# Side-chain swaps in a nanobody designed against SdhE

The target is the FAD assembly factor SdhE from Pseudomonadota.

Target sequence: MSQVEHVLWPRNVVRWRSRRGILELDLILMPFFDAYYHHLTPDQRHLHQWLLSQADADLQKWIFRKDRDPDLDPLHLSWIDFVSESVPSPII

Starting nanobody (the binder), numbered sequentially along its chain: QVQLQESGGGLVQAGGSLRLSCTTSGLISRILDVSWFRQAPGEEREFVGAIRWKNGDTDYADSVKGRFTISRDNAKNTFYLQMNSLKTEDTAVYYCAALAINPDGNGQQPVYWGQGTQVTVSS

The predicted pose of the binder on its target:
Amino acid sequence: MSQVEHVLWPRNVVRWRSRRGILELDLILMPFFDAYYHHLTPDQRHLHQWLLSQADADLQKWIFRKDRDPDLDPLHLSWIDFVSESVPSPII
Amino acid sequence: QVQLQESGGGLVQAGGSLRLSCTTSGLISRILDVSWFRQAPGEEREFVGAIRWKNGDTDYADSVKGRFTISRDNAKNTFYLQMNSLKTEDTAVYYCAALAINPDGNGQQPVYWGQGTQVTVSS
């Protein structure tokens, strides 16, 4: 039986899903979780759950190649930008 | 759509072991991870551990680290929770859940839940 999508995930599930095993994603998503997650509003946590539920290839495309599908919800686009800009980029 | 069914629950004495199974079916190529949860009466559902579909990485709640192990049998589309050194505090209904990818890429990705299986650890 599927759970309703508006239900917030437990914090340690969010942390688990922040670790992708891909260096460039982990360098954004893990520090974002550590620094910001506990301050997010419920609405922002739902946006973050949306983000973390996406495939790694889509996240890489949106965050690093700046290739955004034209159909993306403006709130989702703003959230992608917020997350990627909230964490210092390492110079590699 | 992904369907999940747990099995293997039962009554076991403290210090004993039990292996739960979570059989997955449906659109299995869309699963990102499989997680185990438990819920004791009057308590909120508690994260136990998870396994990543793609590469088999695992993580566990502190309360079960070193005692519980999650594994996958690719041939059977089945995930296992091996529970060792069981304590009465482990008594709960155990659920498996899967996060799966929505094909259109823009929607919130659903989590699918099994029906649960009772584990009772007696002293």

All structures and binding outcomes here are computed predictions, and none is an experimental measurement.

## 1. Asn102 to Val

Problem: Binder Asn102, in CDR3, has no steady contact with the target. Does the Val mutant lose predicted affinity?

Solution: No, it gains predicted affinity and becomes the running best. Val102 only grazes target Gln54, but binder Pro110 now packs against target Ser53. The branched side chain may help indirectly by settling the loop.

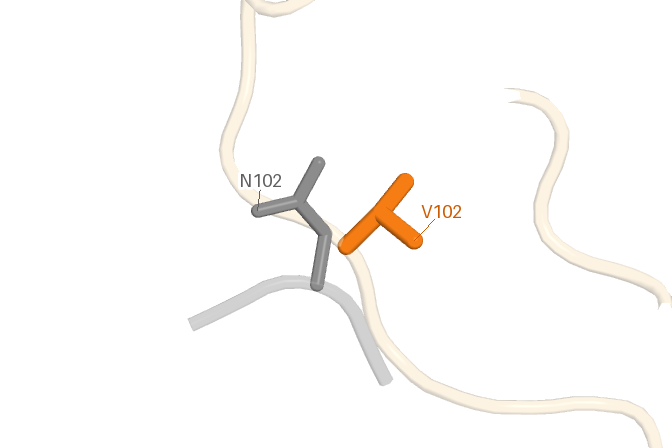
Asn102 to Val, with the old side chain gray, the new one orange and no target residue (blue in these close-ups) near enough to draw. Here and below, any dashes link polar atoms that lie close in one sampled model; only those that persist from model to model count as bonds in the text.

## 2. Asp57 to Arg

Problem: Binder Asp57, in CDR2, forms a salt bridge with target Arg19. What would you expect from a swap to Arg?

Solution: Expect much weaker binding; the running best stands. Arg57 packs against target Arg19 and hydrogen-bonds to its backbone, but like charges now meet. Binder Arg52 shifts from target Arg19 toward Arg20, binder Asp33 loses its hydrogen bond to target Trp16, and binder Lys54 loses its salt bridge to target Asp56. Crowded positive charge and these lost bonds probably share the blame.

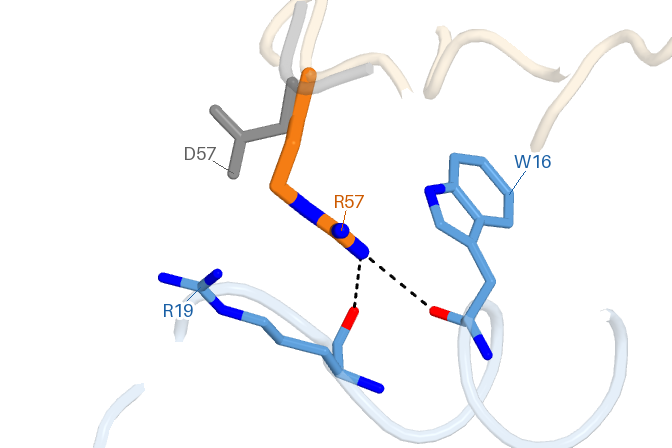
Asp57 to Arg, with target Trp16 and Arg19.

## 3. Asp57 to Arg, Ile101 to Ala and Val111 to Glu

Problem: Binder Asp57 pairs with target Arg19, while in CDR3 Ile101 rests on target Ala55 and Val111 on target Trp9. Would swapping them to Arg, Ala and Glu, respectively, compromise the predicted hold?

Solution: Unlikely; the modelled hold tightens, and all three swaps enter the running best. Glu111 packs against and hydrogen-bonds to target Trp9, and forms a salt bridge with target Arg17. Ala101 only brushes target Ser53 and Ala55, and Arg57 lies against target Arg19 despite their like charges. Since Arg57 alone fared badly, the CDR3 swaps evidently compensate. An acid beside Arg17 is a plausible reason, but neither CDR3 swap is tested alone.

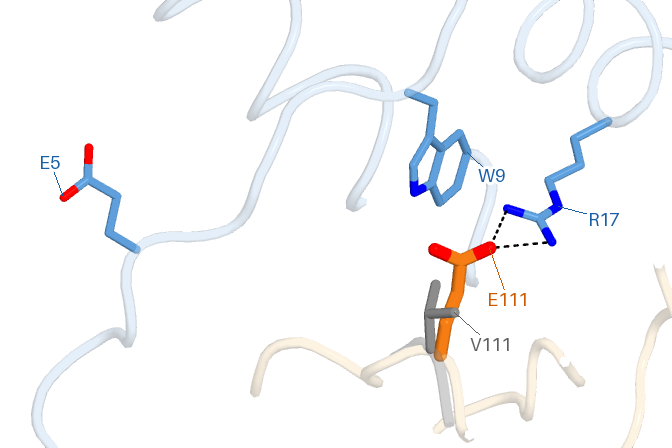
Val111 to Glu, with target Glu5, Trp9 and Arg17.

## 4. Gly107 to Arg

Problem: Binder Gly107, in CDR3, makes no lasting target contact. Where does the Arg mutant stand relative to the running best in predicted binding?

Solution: About level, so the swap is not kept. Arg107 just reaches target Trp50, apparently too lightly to matter.

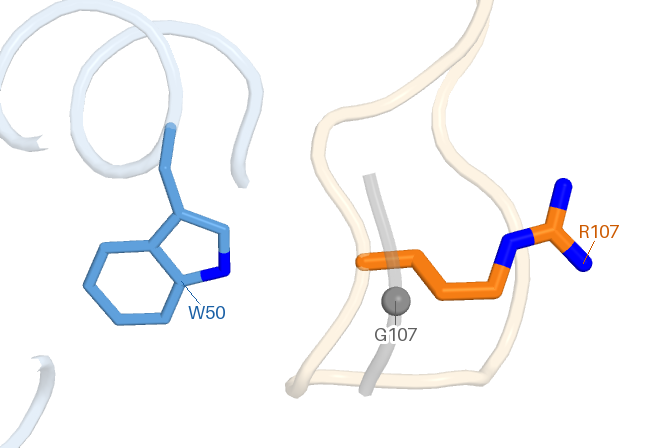
Gly107 to Arg, with target Trp50.

## 5. Arg52 to Ala

Problem: Binder Arg52, in CDR2, packs against target Trp16, hydrogen-bonds to the backbone of Trp16 and Arg19, and sits near the positive Arg20. Does a swap to Ala improve predicted affinity?

Solution: Yes, predicted affinity improves, and this mutant becomes the running best. Ala52 gives up the hydrogen bonds but still packs against target Trp16. With binder Arg57 also facing this arginine-rich patch, shedding a positive charge probably outweighs the lost bonds.

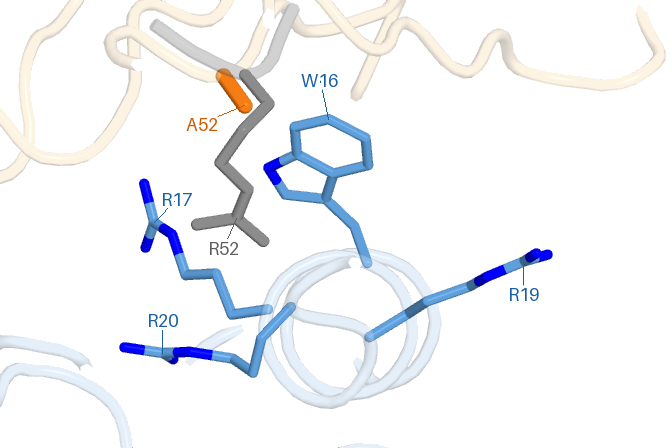
Arg52 to Ala, with target Trp16, Arg17, Arg19 and Arg20.

## 6. Gly56 to Ser

Problem: Binder Gly56, in CDR2, does not steadily touch the target. Does a swap to Ser reduce predicted binding?

Solution: No, predicted binding holds, and the running best is unchanged. Ser56 finds no partner either, and the loop seems to tolerate a small side chain here.

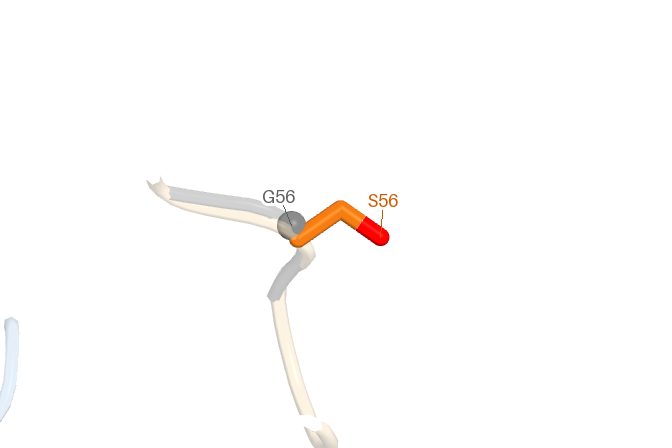
Gly56 to Ser, with no target residue near enough to draw.

## 7. Asn55 to Trp

Problem: Binder Asn55, in CDR2, hydrogen-bonds to the backbone of target Arg20. Does the Trp mutant lose predicted affinity?

Solution: Yes, predicted affinity is lost, and Asn55 stays. Trp55 packs against target Gly21 in place of making the hydrogen bond. The likely difficulty is fitting such a bulky ring beside this target loop.

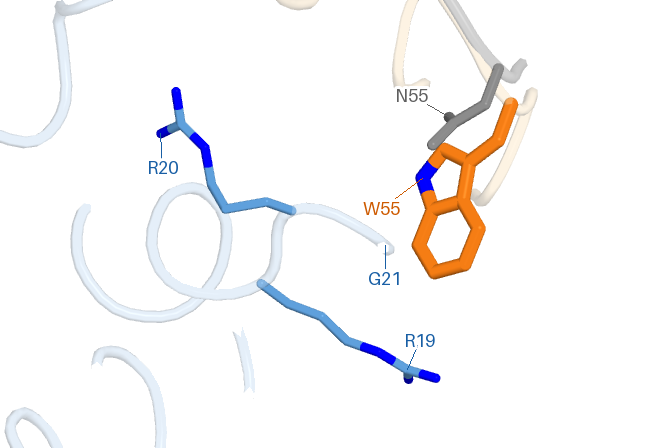
Asn55 to Trp, with target Arg19, Arg20 and Gly21.

## 8. Gly107 to Arg

Problem: Binder Gly107 still has no steady partner now that the running best carries Ala52. What would you expect from Arg in this setting?

Solution: Expect roughly unchanged binding; Gly107 stays. This time Arg107 makes no steady contact at all, which suggests that the position lies outside the working interface.

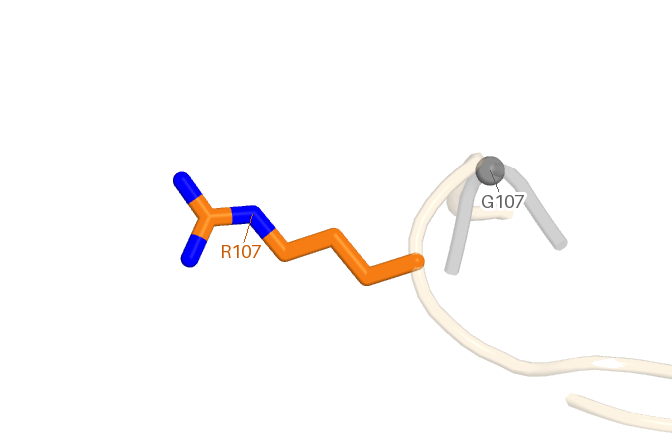
Gly107 to Arg, with the old binder laid onto the new pose and no target residue near enough to draw.

## 9. Asp33 to Trp, Asn55 to Met and Leu99 to His

Problem: Binder Asp33, in CDR1, packs against and hydrogen-bonds to target Trp16 and forms a salt bridge with Arg17. Binder Asn55 bonds to the backbone of target Arg20, and binder Leu99, in CDR3, packs against target Trp9, Arg17 and Ser53. Would swapping them to Trp, Met and His, respectively, compromise the predicted hold?

Solution: Yes, the predicted hold is far weaker, and none of the swaps is kept. The mutant has no reliable docked position, so its contacts cannot be read. Removing both an acid and a well-fitted leucine from around target Arg17 may be responsible, but no single swap can be blamed.

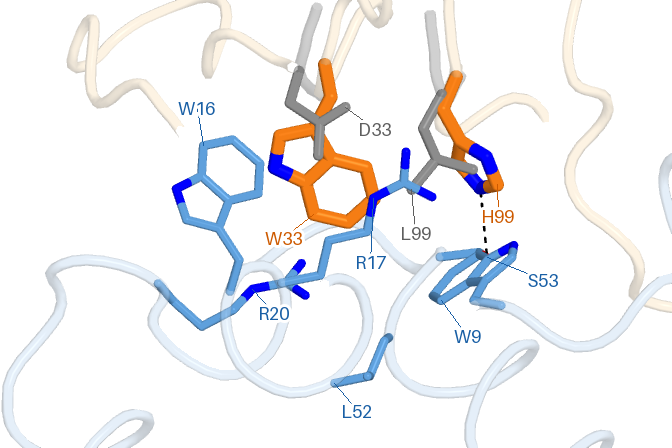
Leu99 to His and Asp33 to Trp, with target Trp9, Trp16, Arg17, Arg20, Leu52 and Ser53.

## 10. Asn55 to Gly

Problem: Binder Asn55 offers a hydrogen bond to the backbone of target Arg20. Where does the Gly mutant stand relative to the running best in predicted binding?

Solution: About level, and the swap is not kept. Gly55 has no steady contact, but binder Arg57 takes over the bond to that backbone and packs against target Arg20 and Gly21, which may offset the loss.

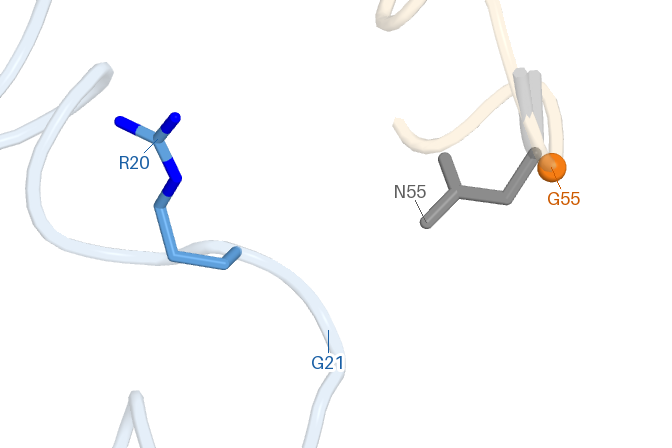
Asn55 to Gly, with target Arg20 and Gly21.

## 11. Ala50 to Val

Problem: Binder Ala50, in CDR2, packs against target Trp16. Does a swap to Val improve predicted affinity?

Solution: No, predicted affinity drops sharply, so Ala50 stays. Val50 still meets target Trp16, but binder Asp33 loses its hydrogen bond to that ring. Binder framework residues Phe37 and Phe47 also lose their packing on target Val13 and Asn12, respectively. The extra bulk probably props the target helix away from the binder.

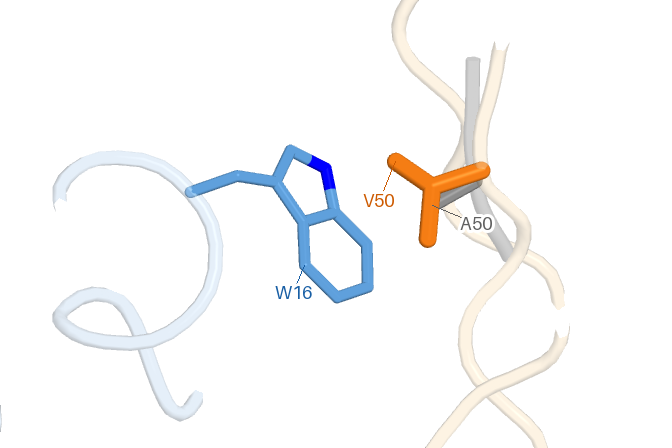
Ala50 to Val, with target Trp16.

## 12. Asp33 to Gln

Problem: Binder Asp33 hydrogen-bonds to target Trp16 and pairs with target Arg17. Does a swap to Gln reduce predicted binding?

Solution: Yes, it greatly reduces predicted binding, and Asp33 stays. No dependable pose emerges. Glutamine can hydrogen-bond, but it is longer and neutral, so the site probably needs the short reach or negative charge of aspartate, or both.

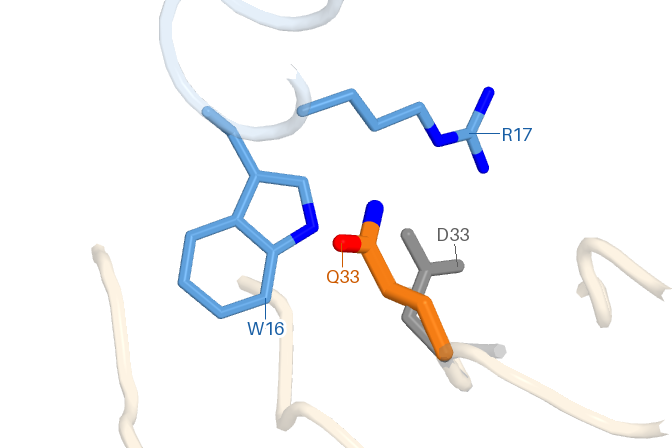
Asp33 to Gln, with the mutant laid onto the earlier design's pose beside target Trp16 and Arg17.

## 13. Leu99 to Met

Problem: Binder Leu99 nestles against target Trp9, Arg17 and Ser53. Does the Met mutant lose predicted affinity?

Solution: Yes, much predicted affinity is lost, and Leu99 stays. Met99 touches the same target residues, so the contacts do not explain the drop. Perhaps the branched leucine fits more snugly than the flexible, unbranched methionine.

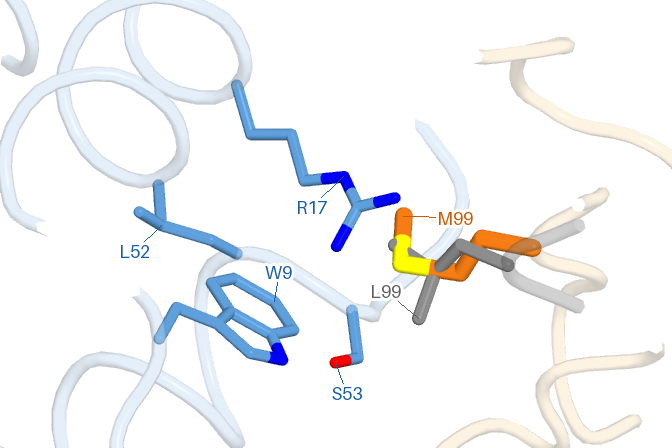
Leu99 to Met, with target Trp9, Arg17, Leu52 and Ser53.

## 14. Leu32 to Gly

Problem: Binder Leu32, in CDR1, rests on target Ser53. What would you expect from a swap to Gly?

Solution: Expect far weaker binding; the running best stands. The mutant cannot be placed on the target with confidence. Glycine removes the packing side chain and may also loosen the loop that positions binder Asp33.

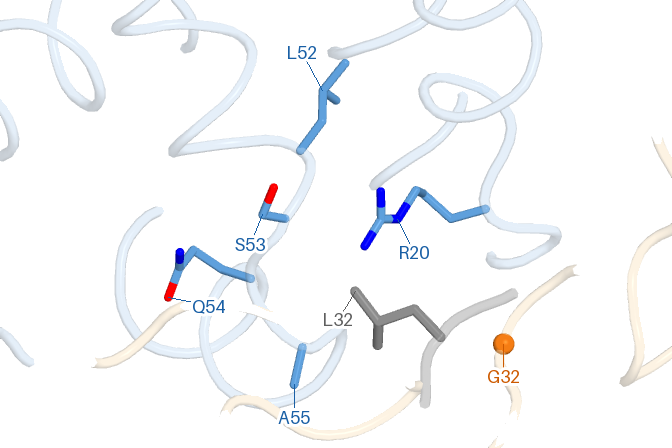
Leu32 to Gly, with target Arg20, Leu52, Ser53, Gln54 and Ala55.

## 15. Asn55 to Thr

Problem: Binder Asn55 reaches the backbone of target Arg20 with a hydrogen bond. Would a swap to Thr compromise the predicted hold?

Solution: Unlikely; the modelled hold stays about the same, and the swap is not kept. Thr55 has no steady contact. Since both Thr and Gly are tolerated, the bond looks dispensable, and size better explains the setback with Trp.

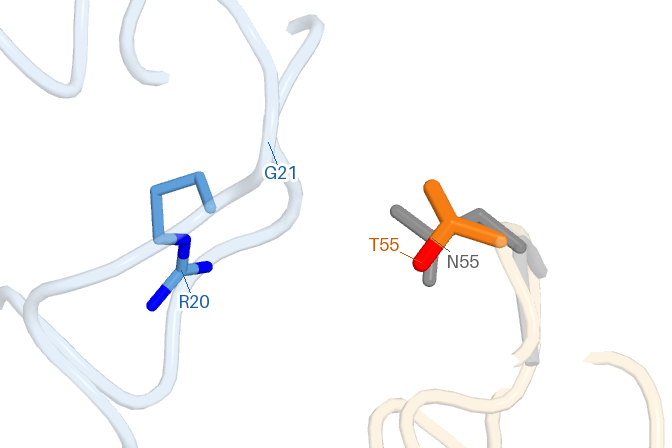
Asn55 to Thr, with target Arg20 and Gly21.

## 16. Leu99 to Asp

Problem: Binder Leu99 lies against target Trp9, Ser53 and the positively charged Arg17. Where does the Asp mutant stand relative to the running best in predicted binding?

Solution: Far behind, so Leu99 stays. The predicted complex has no trustworthy pose. An acid near Arg17 might look attractive, but binder Asp33 and Glu111 already pair with it, and this spot seems to need the shape and nonpolar surface of leucine.

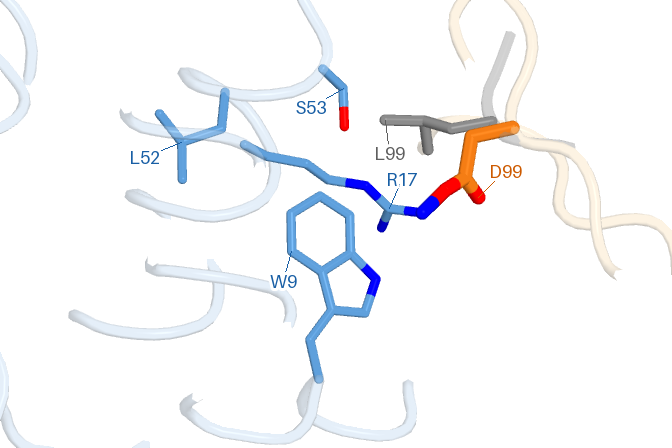
Leu99 to Asp, with target Trp9, Arg17, Leu52 and Ser53.

## 17. Ser35 to Leu

Problem: Binder Ser35, in CDR1, lightly touches target Trp16 and Arg17. Does a swap to Leu improve predicted affinity?

Solution: No, predicted affinity falls steeply, and Ser35 stays. No convincing pose is found. There is probably too little room for leucine beneath the target helix: a light contact need not mean spare space.

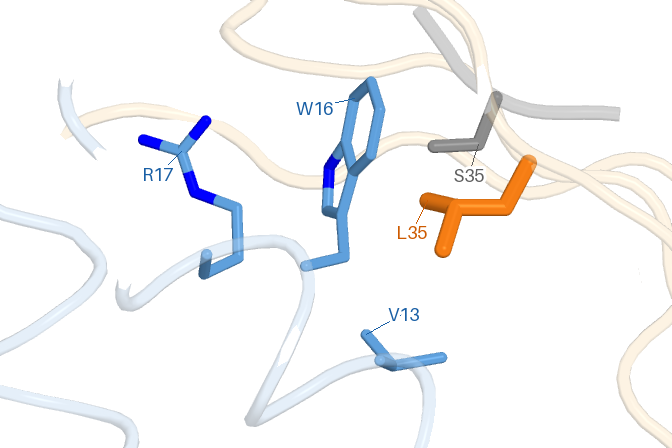
Ser35 to Leu, with target Val13, Trp16 and Arg17.

## 18. Leu99 to Arg

Problem: Binder Leu99 sits among target Trp9, Arg17 and Ser53. Does a swap to Arg reduce predicted binding?

Solution: Yes, it reduces predicted binding greatly, and the running best stands. Arg99 presses against the like-charged target Arg17, and the pose shifts. The binder loses the Asp33 salt bridge to target Arg17, the Glu111 hydrogen bond to target Trp9 and the Leu32 packing on target Ser53. New contacts, from binder Asp59 to target Arg15 and binder Gln108 to target Ser53, do not compensate. Repulsion probably compounds the loss of leucine's fit.

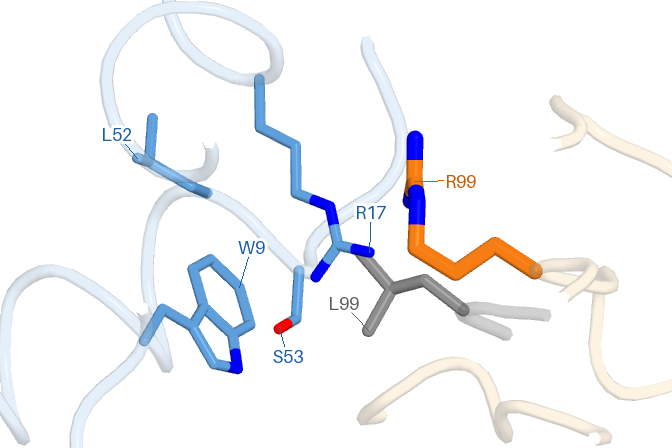
Leu99 to Arg, with target Trp9, Arg17, Leu52 and Ser53.

## The overall best design

The overall best is mutant 5, which carries Arg52 to Ala, Asp57 to Arg, Ile101 to Ala, Asn102 to Val and Val111 to Glu. It is predicted to bind far better than the starting nanobody, with a confidently modelled interface.

Final sequence: QVQLQESGGGLVQAGGSLRLSCTTSGLISRILDVSWFRQAPGEEREFVGAIAWKNGRTDYADSVKGRFTISRDNAKNTFYLQMNSLKTEDTAVYYCAALAAVPDGNGQQPEYWGQGTQVTVSS

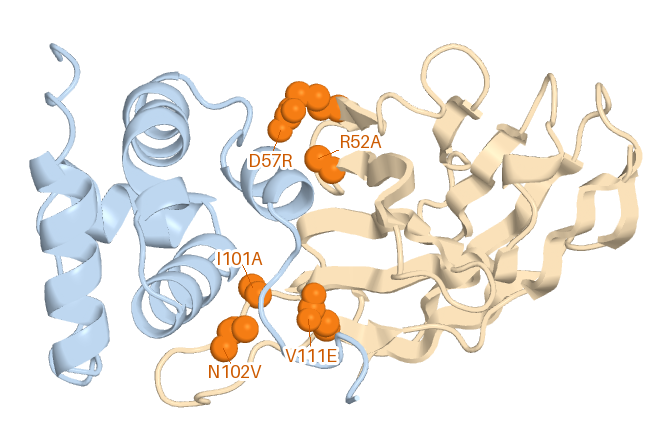
The whole final complex, with the target pale blue, the binder pale orange and the side chains that differ from the start as orange spheres.

## What this target wants from a binder

The predictions favor a close fit around target Trp16 and Arg17. Binder Asp33 engages both and is best left as a short acid. Small residues at binder positions 35, 50 and 52 appear to leave room for Trp16, against which binder Arg57 and Asp59 also pack. Binder Glu111 adds an acid for target Arg17 and a hydrogen bond to Trp9, though its own benefit is not isolated.

The predictions also favor leucine at binder position 99, against target Trp9, Arg17 and Ser53, and at position 32, against Ser53. Val is preferred to Asn at binder position 102. Binder Phe37 and Phe47 cover target Val13 and Asn12, and binder Asp104 hydrogen-bonds to target Trp50, His76 and the Asp73 backbone, although no swap tests these positions.

Binder positions 56 and 107 tolerate the swaps tried, and 55 accepts small residues. The modelled results argue against added bulk at 35, 50 or 55, removing the side chain at 32, replacing Asp33 or Leu99, and crowding positive charge against target Arg17, Arg19 and Arg20.